The target is an addiction module antidote protein of the HigA family, from the Terrabacteria group.

Target sequence, possibly one domain of the protein: MATSVPIRPGIAVPPGETLAEELEARGLTQRALALRIGKSSRVVNAICRGERAINADTALALESALDGLSAEFWLRLQSDYDLTVARLRARTGKAVS

Starting nanobody, numbered sequentially along the chain: QVQLVESGGGLVQAGGSLRLSCAASGRTSSIYRMGWFRQAPGKEREFVAAISRLGRYTYYADSVKGRFTISRDNAKNTVYLQMNSLKPEDTAVYYCAARDRVSAGLGPEEYDYWGQGTQVTVSS

Predicted complex (target, then binder):
């Protein structure tokens, strides 16, 4: 099914973009993060690209690897993203009908 | 706590270019995301473009992709909107906006601070 054109921006910013900027600010590569959290570089890349969600295990690993950012921070950000996407779908569906 | 001042608006022929600037002052270290919106008479304010804190990520409305480029100079706390290949339908008041918290949404309800607006008029 083709997606309808939204009335407002149909863009939701995934938490992985926040992660990618955080890595840049800290001078860490995705590979270095992957090693620190015990995940493959492919998994870290998928998260940064918004293709994979940050689950509780990942959030705890990020808390351990990235000082100052708690597991709760990552999970709240993921929840905000999920809700934003759901709201955009609801508005787009209404606008089409 | 944050003030935004737009500049660079004006009258331009279709096919022409303009560059808008948005200078931020005040407690600018708290700004997380900045963006541009526009509003034509009788229409709702619509999203144009946004840029992340370090400038790594940019977002555009479909109507402006390929023609408009958002950028930032963090040393000057200034965000720019380069508008190329302008069309009469781009005519609007352009508003700069800033968000001081992380969020996933890009709609106008996600922004805490707004500038006064700068008029862009594109003639045929």
């Amino acid at each position: 099914m083709a997606t309808s054109v939204p009335i407002r921006p149909g863009i939701a910013v995934p938490p992985g973009e926040t992660l990618a900027e955080e890595l840049e600010a800290r001078g860490l590569t995705q590979r270095a993060l992957a090693l620190r959290i015990g995940k493959s570089s492919r998994v870290v890349n998928a998260i940064c690209r918004g293709e994979r969600a940050i689950n509780a295990d990942t959030a705890l690993a990020l808390e351990s690897a990235l000082d100052g950012l708690s597991a709760e921070f990552w999970l709240r950000l993921q929840s905000d993203y999920d809700l934003t996407v759901a709201r955009l779908r609801a508005r787009t569906g209404k606008a089409v009908s | 706590q944050v003030q935004l001042v737009e500049s660079g608006g004006g009258l331009v022929q279709a096919g022409g270019s303009l560059r808008l600037s948005c200078a931020a002052s005040g407690r600018t270290s708290s700004i997380y995301r900045m963006g541009w919106f526009r509003q034509a008479p009788g229409k709702e304010r619509e999203f144009v473009a946004a840029i992340s804190r370090l400038g790594r990520y940019t977002y555009y409305a479909d109507s402006v992709k390929g023609r408009f480029t958002i950028s930032r100079d963090n040393a000057k706390n200034t965000v720019y909107l380069q508008m190329n290949s302008l069309k009469p339908e781009d005519t609007a008041v352009y508003y700069c906006a800033a968000r001081d918290r992380v969020s996933a949404g890009l709609g106008p309800e996600e922004y805490d601070y707004w500038g006064q607006g700068t008029q862009v008029t594109v003639s045929s």

All structures and effects on binding described here were computed, not measured.

## Design 1: Tyr59 to Ala

With the binder's Tyr59 changed to Ala, binding was expected to decrease relative to the starting design, which remained the running best. In CDR2, the tyrosine had rested against the target's Ile11, Val13 and Glu17 and hydrogen-bonded to Glu17. Alanine kept no stable contact, suggesting that the ring, its hydroxyl or both were useful.

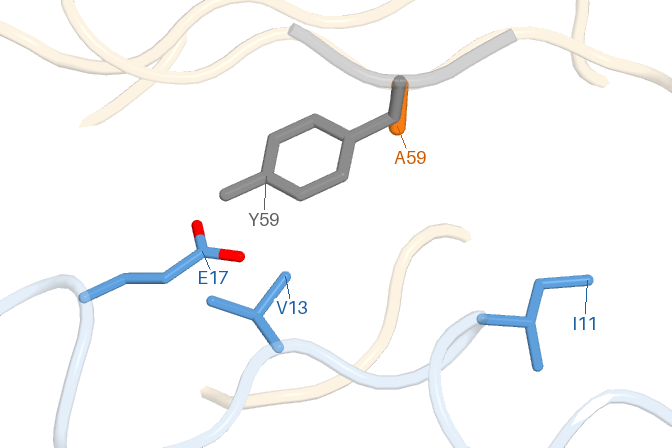
Tyr59 to Ala, with the old side chain in gray, the new one in orange, and target residues Ile11, Val13 and Glu17 in blue. Dashes in these pictures mark polar contacts in a single prediction; the text goes by what most predictions agree on, which may be fewer bonds.

## Design 2: Tyr59 to Trp

The complex with the Tyr59 to Trp variant was predicted to be less tight than with the running best. Tryptophan touched only the target's Val13, and the binder shifted. Despite some gains elsewhere, binder Ala104 lost its backbone hydrogen bond to Val13, and binder Val102 left target Leu77. A larger ring apparently could not stand in for tyrosine.

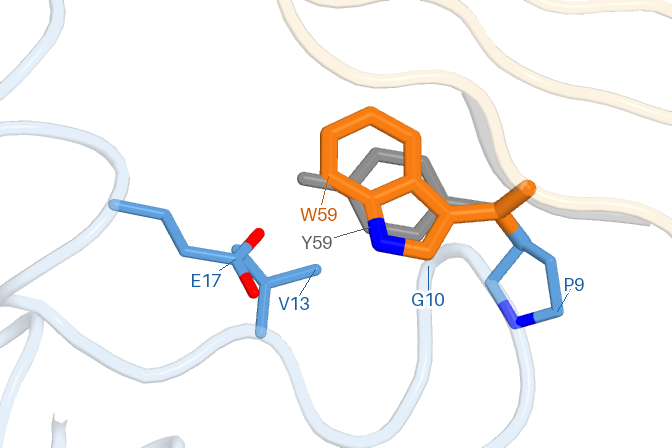
Tyr59 to Trp near target Pro9, Gly10, Val13 and Glu17, with the old binder laid onto the new pose.

## Design 3: Tyr59 to His

Against the target, the Tyr59 to His variant was predicted to perform on par with the running best, and it was not adopted. Histidine gave up target Ile11 but kept the contact with Val13 and the hydrogen bond to Glu17. Since alanine and tryptophan both lacked that bond, it may matter more than ring size.

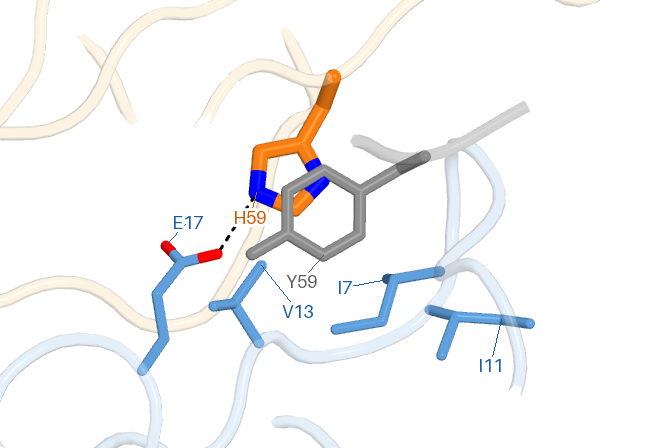
Tyr59 to His beside target Ile7, Ile11, Val13 and Glu17.

## Design 4: Tyr32 to Leu

The takeaway for Tyr32 to Leu, in CDR1, was that predicted binding improved, making this the running best. Tyrosine's hydrogen bond to target Thr18 disappeared, and leucine found no lasting partner. Elsewhere, binder Arg53 gained a backbone hydrogen bond to target Glu21, while binder Arg56 lost touch with target Ala20. Any benefit was probably indirect.

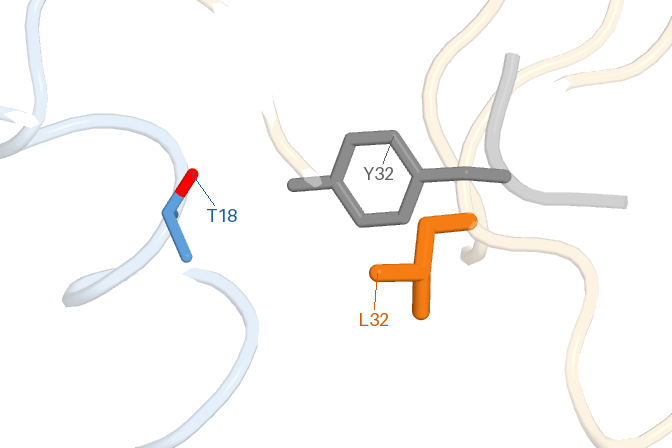
Tyr32 to Leu near target Thr18.

## Design 5: Arg33 to Glu

The Arg33 to Glu variant was predicted to bind the target far worse and was discarded. This CDR1 arginine had only grazed target Val13, yet the variant could not be placed reliably on the target, so contacts did not explain the loss. Reversing the charge may have been costly against a site rich in acidic residues.

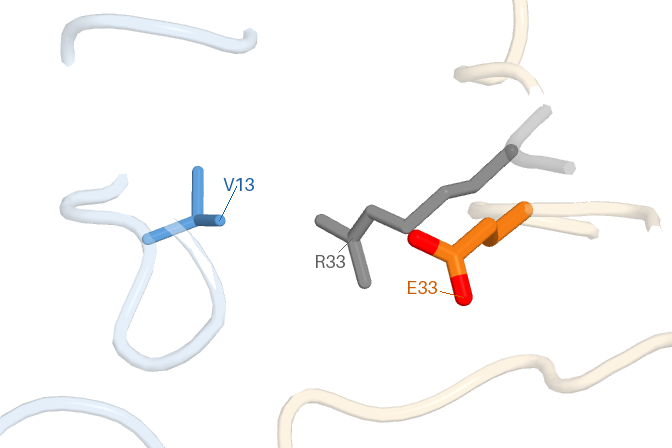
Arg33 to Glu near target Val13.

## Design 6: Tyr59 to Gly

When Tyr59 to Gly was introduced into the running best, modelled binding declined sharply. The contacts with target Ile11, Val13 and Glu17 vanished, and the binder took up a different pose. Like alanine, glycine could not supply the side-chain hydrogen bond, and its flexibility may also have loosened the backbone. Tyrosine stayed.

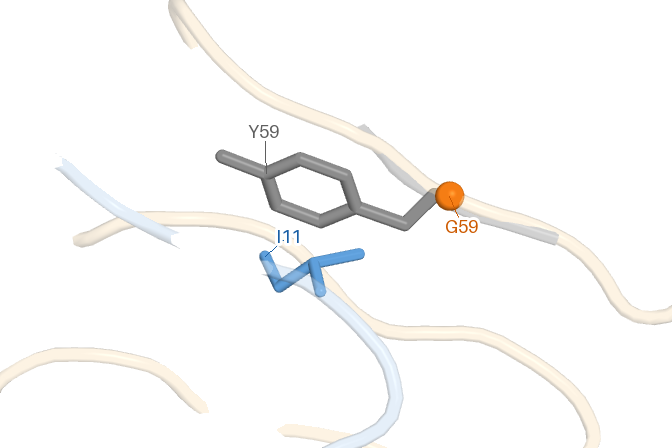
Tyr59 to Gly near target Ile11, with the old binder laid onto the new pose.

## Design 7: Leu54 to Met

With Leu54 changed to Met in CDR2, binding was expected to stay level with the running best, so leucine was retained. Leucine lay against Glu21, Glu24 and Ala25 on a target helix, with its backbone hydrogen-bonded to Glu21. Methionine preserved all but the Glu24 contact, and binder Tyr59 stopped packing against target Glu17. Both losses seemed tolerable with this flexible, nonpolar replacement.

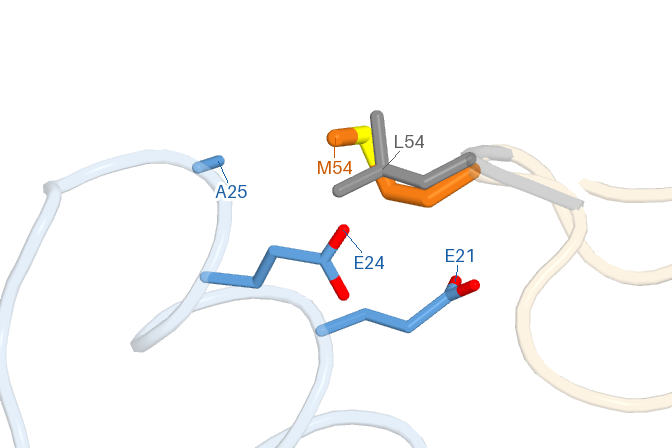
Leu54 to Met beside target Glu21, Glu24 and Ala25.

## Design 8: Leu54 to Tyr

The complex with the Leu54 to Tyr variant was modelled as less tight, leaving the running best unchanged. Tyrosine made the same contacts as methionine had, but the neighbouring binder Arg53 lost its backbone hydrogen bond to target Glu21 and its salt bridge with Glu22. The bulky ring may have disturbed how the loop sat on the helix.

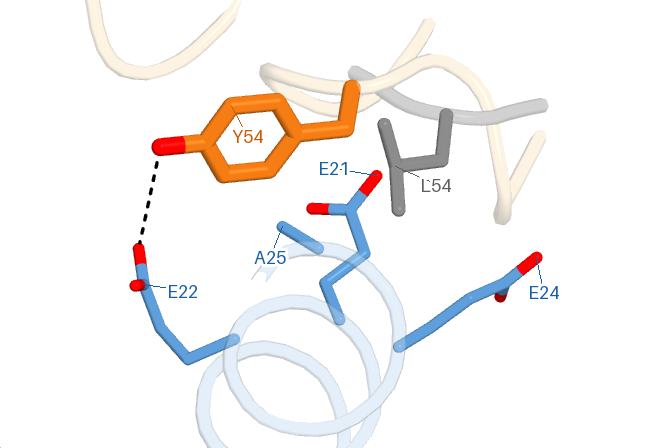
Leu54 to Tyr beside target Glu21, Glu22, Glu24 and Ala25.

## Design 9: Ser103 to Leu

The Ser103 to Leu variant, altered in CDR3, performed on par with the running best in the predictions and was not kept. Serine had only brushed target Val13, Leu77 and Asp80, and leucine made no consistent contact.

The binder shifted, however. Its gains included a salt bridge from its Arg99 to target Asp80, while its Ala104 lost hydrogen bonds to target Val13 and Asp80. These changes may have roughly cancelled.

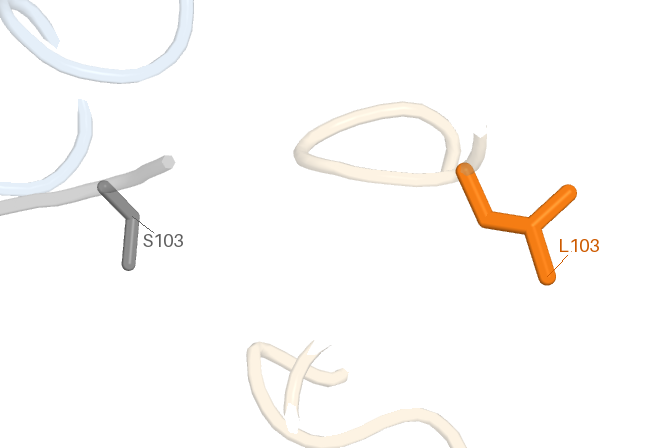
Ser103 to Leu, with the old binder laid onto the new pose and no target residue close enough to draw.

## Design 10: Tyr57 to His

For Tyr57 to His, the takeaway was that predicted binding deteriorated greatly, and tyrosine stayed. This CDR2 residue had stretched across target Glu17, Ala20 and Glu21. Histidine reached only Glu17, although it added a hydrogen bond there. That bond apparently could not make up for covering less of the helix.

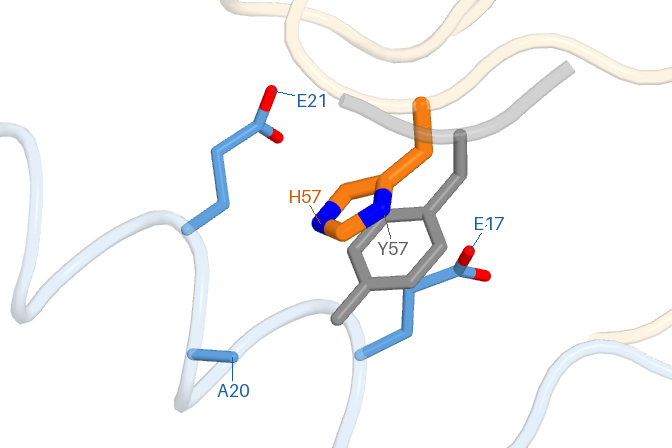
Tyr57 to His beside target Glu17, Ala20 and Glu21.

## Design 11: Ser52 to Lys

The Ser52 to Lys variant was computed to bind far worse and was dropped. Serine, in CDR2, had hydrogen-bonded to target Glu21, whereas lysine yielded no dependable pose to inspect. A positive charge might seem suited to glutamate, but the long side chain plausibly lacked room where serine had fitted.

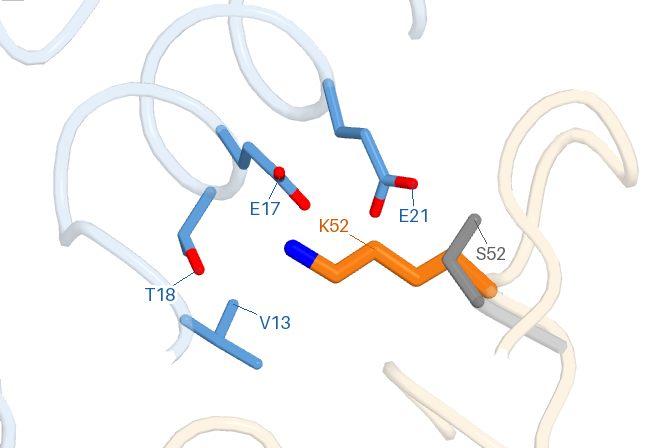
Ser52 to Lys near target Val13, Glu17, Thr18 and Glu21.

## Design 12: Val102 to Pro

When Val102 to Pro was introduced into CDR3, predicted binding improved, and this design became the running best. Valine had nestled against target Thr18, Phe73 and Leu77, while proline kept the latter two. With no new partner to explain the gain, one possibility is that proline's ring held the loop in a shape suited to this hydrophobic patch.

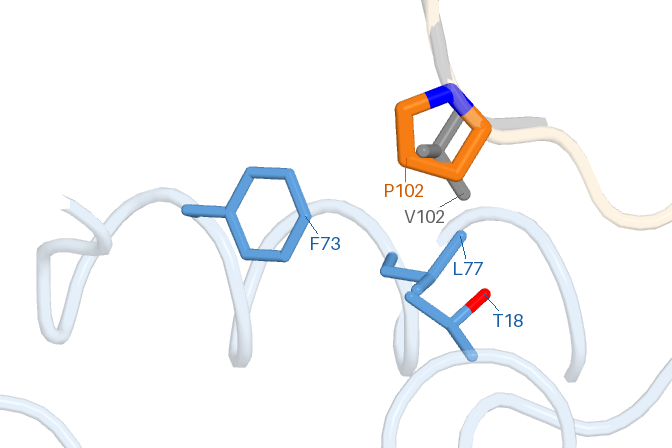
Val102 to Pro beside target Thr18, Phe73 and Leu77.

## Design 13: Leu54 to Arg

With Leu54 changed to Arg, binding was expected to fall far below that of the running best, so leucine stayed. Arginine formed a salt bridge with target Glu22 but gave up Glu24. Binder Arg53 also lost its backbone hydrogen bond to target Glu21, and binder Ala104 its packing against target Asp80. The new charge pair seemingly did not repay the disruption.

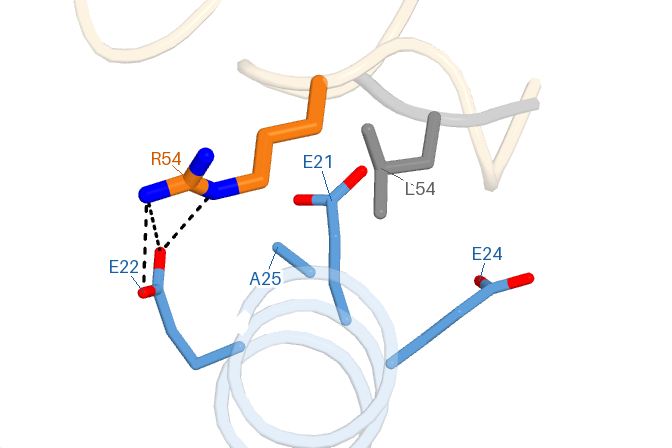
Leu54 to Arg beside target Glu21, Glu22, Glu24 and Ala25.

## Design 14: Leu32 to Tyr

The complex with the Leu32 to Tyr variant was predicted to be tighter, making it the running best. The hydrogen bond to target Thr18 returned, while binder Leu106 lost contact with target Pro9. This reversed the substitution favored in design 4, now with Pro102 present. The preference at position 32 may depend on CDR3, though the contacts did not settle why.

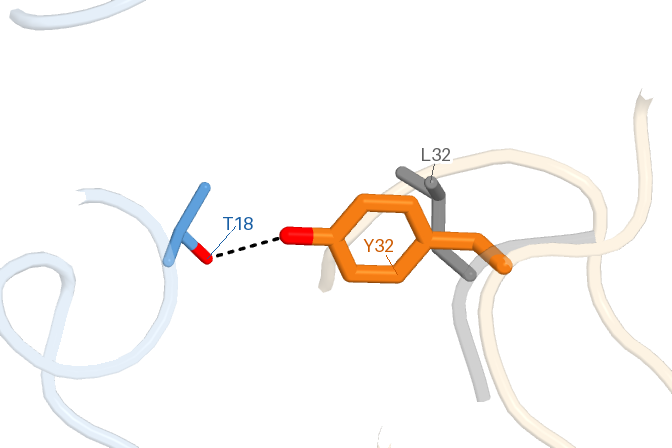
Leu32 to Tyr near target Thr18.

## Design 15: Tyr57 to Asn

Against the target, the Tyr57 to Asn variant was predicted to perform far worse than the running best and was set aside. Asparagine only skimmed target Glu17 and Glu21. Binder Tyr59, Pro102 and Ala104 also lost contact with target Ile11, Thr18 and Thr84, respectively. As with histidine, a smaller polar side chain seemed unable to replace the broad ring.

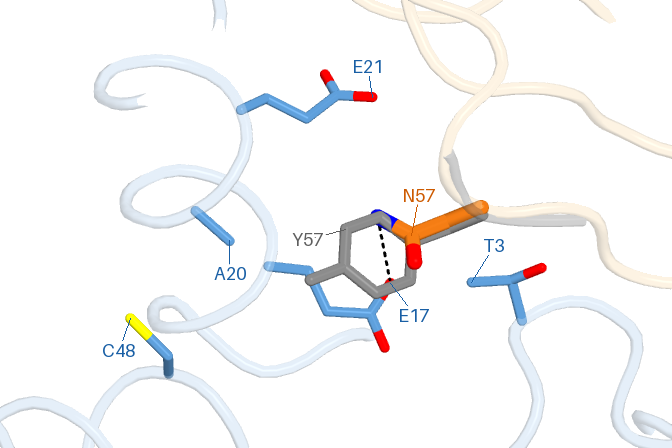
Tyr57 to Asn with target Thr3, Glu17, Ala20, Glu21 and Cys48.

## Design 16: Leu54 to Phe

The takeaway for Leu54 to Phe was that computed binding deteriorated, and the running best stood. Phenylalanine kept the contacts with target Glu21 and Ala25 but lost Glu24. Methionine had lost it too without penalty, so the rigid aromatic shape was the likelier cause.

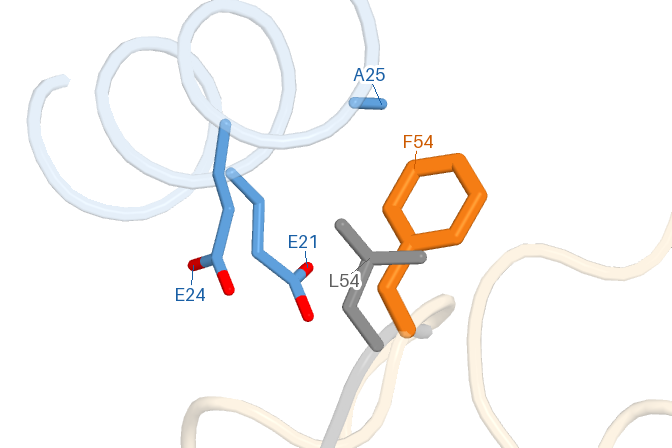
Leu54 to Phe beside target Glu21, Glu24 and Ala25.

## What the predictions favored

The overall best was design 14: QVQLVESGGGLVQAGGSLRLSCAASGRTSSIYRMGWFRQAPGKEREFVAAISRLGRYTYYADSVKGRFTISRDNAKNTVYLQMNSLKPEDTAVYYCAARDRPSAGLGPEEYDYWGQGTQVTVSS

Because position 32 returned to tyrosine, it differed from the start only by Val102 to Pro. It was predicted to bind far better than the start, with a confidently modelled interface.

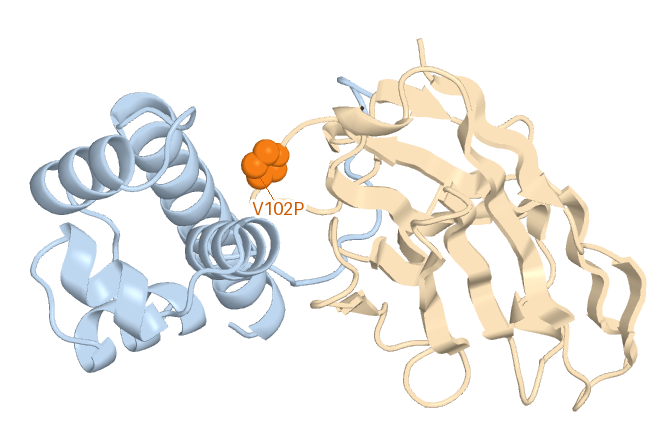
The final complex, with the target in pale blue, the binder in pale orange and the Val102 to Pro side chain as orange spheres.

In the models, CDR2 gripped an acidic target helix. Target Glu21 took hydrogen bonds from binder Ser52 and the backbone of Arg53 through Arg56, while those two arginines paired with target Glu22 and Glu24. In CDR3, Pro102 met target Thr18, Phe73 and Leu77, Ala104 bonded through its backbone to target Val13 and Asp80, and Leu106 covered target Ile11 and Val13.

On the binder, the predictions favored proline at 102, paired with tyrosine at 32. They also favored small, polar serine at 52, leucine or methionine at 54, tyrosine's broad ring at 57, and tyrosine or histidine at 59 to hydrogen-bond with target Glu17. They disfavored glutamate at 33, lysine at 52, aromatic rings or arginine at 54, smaller polar residues at 57, and replacements at 59 that gave up that hydrogen bond.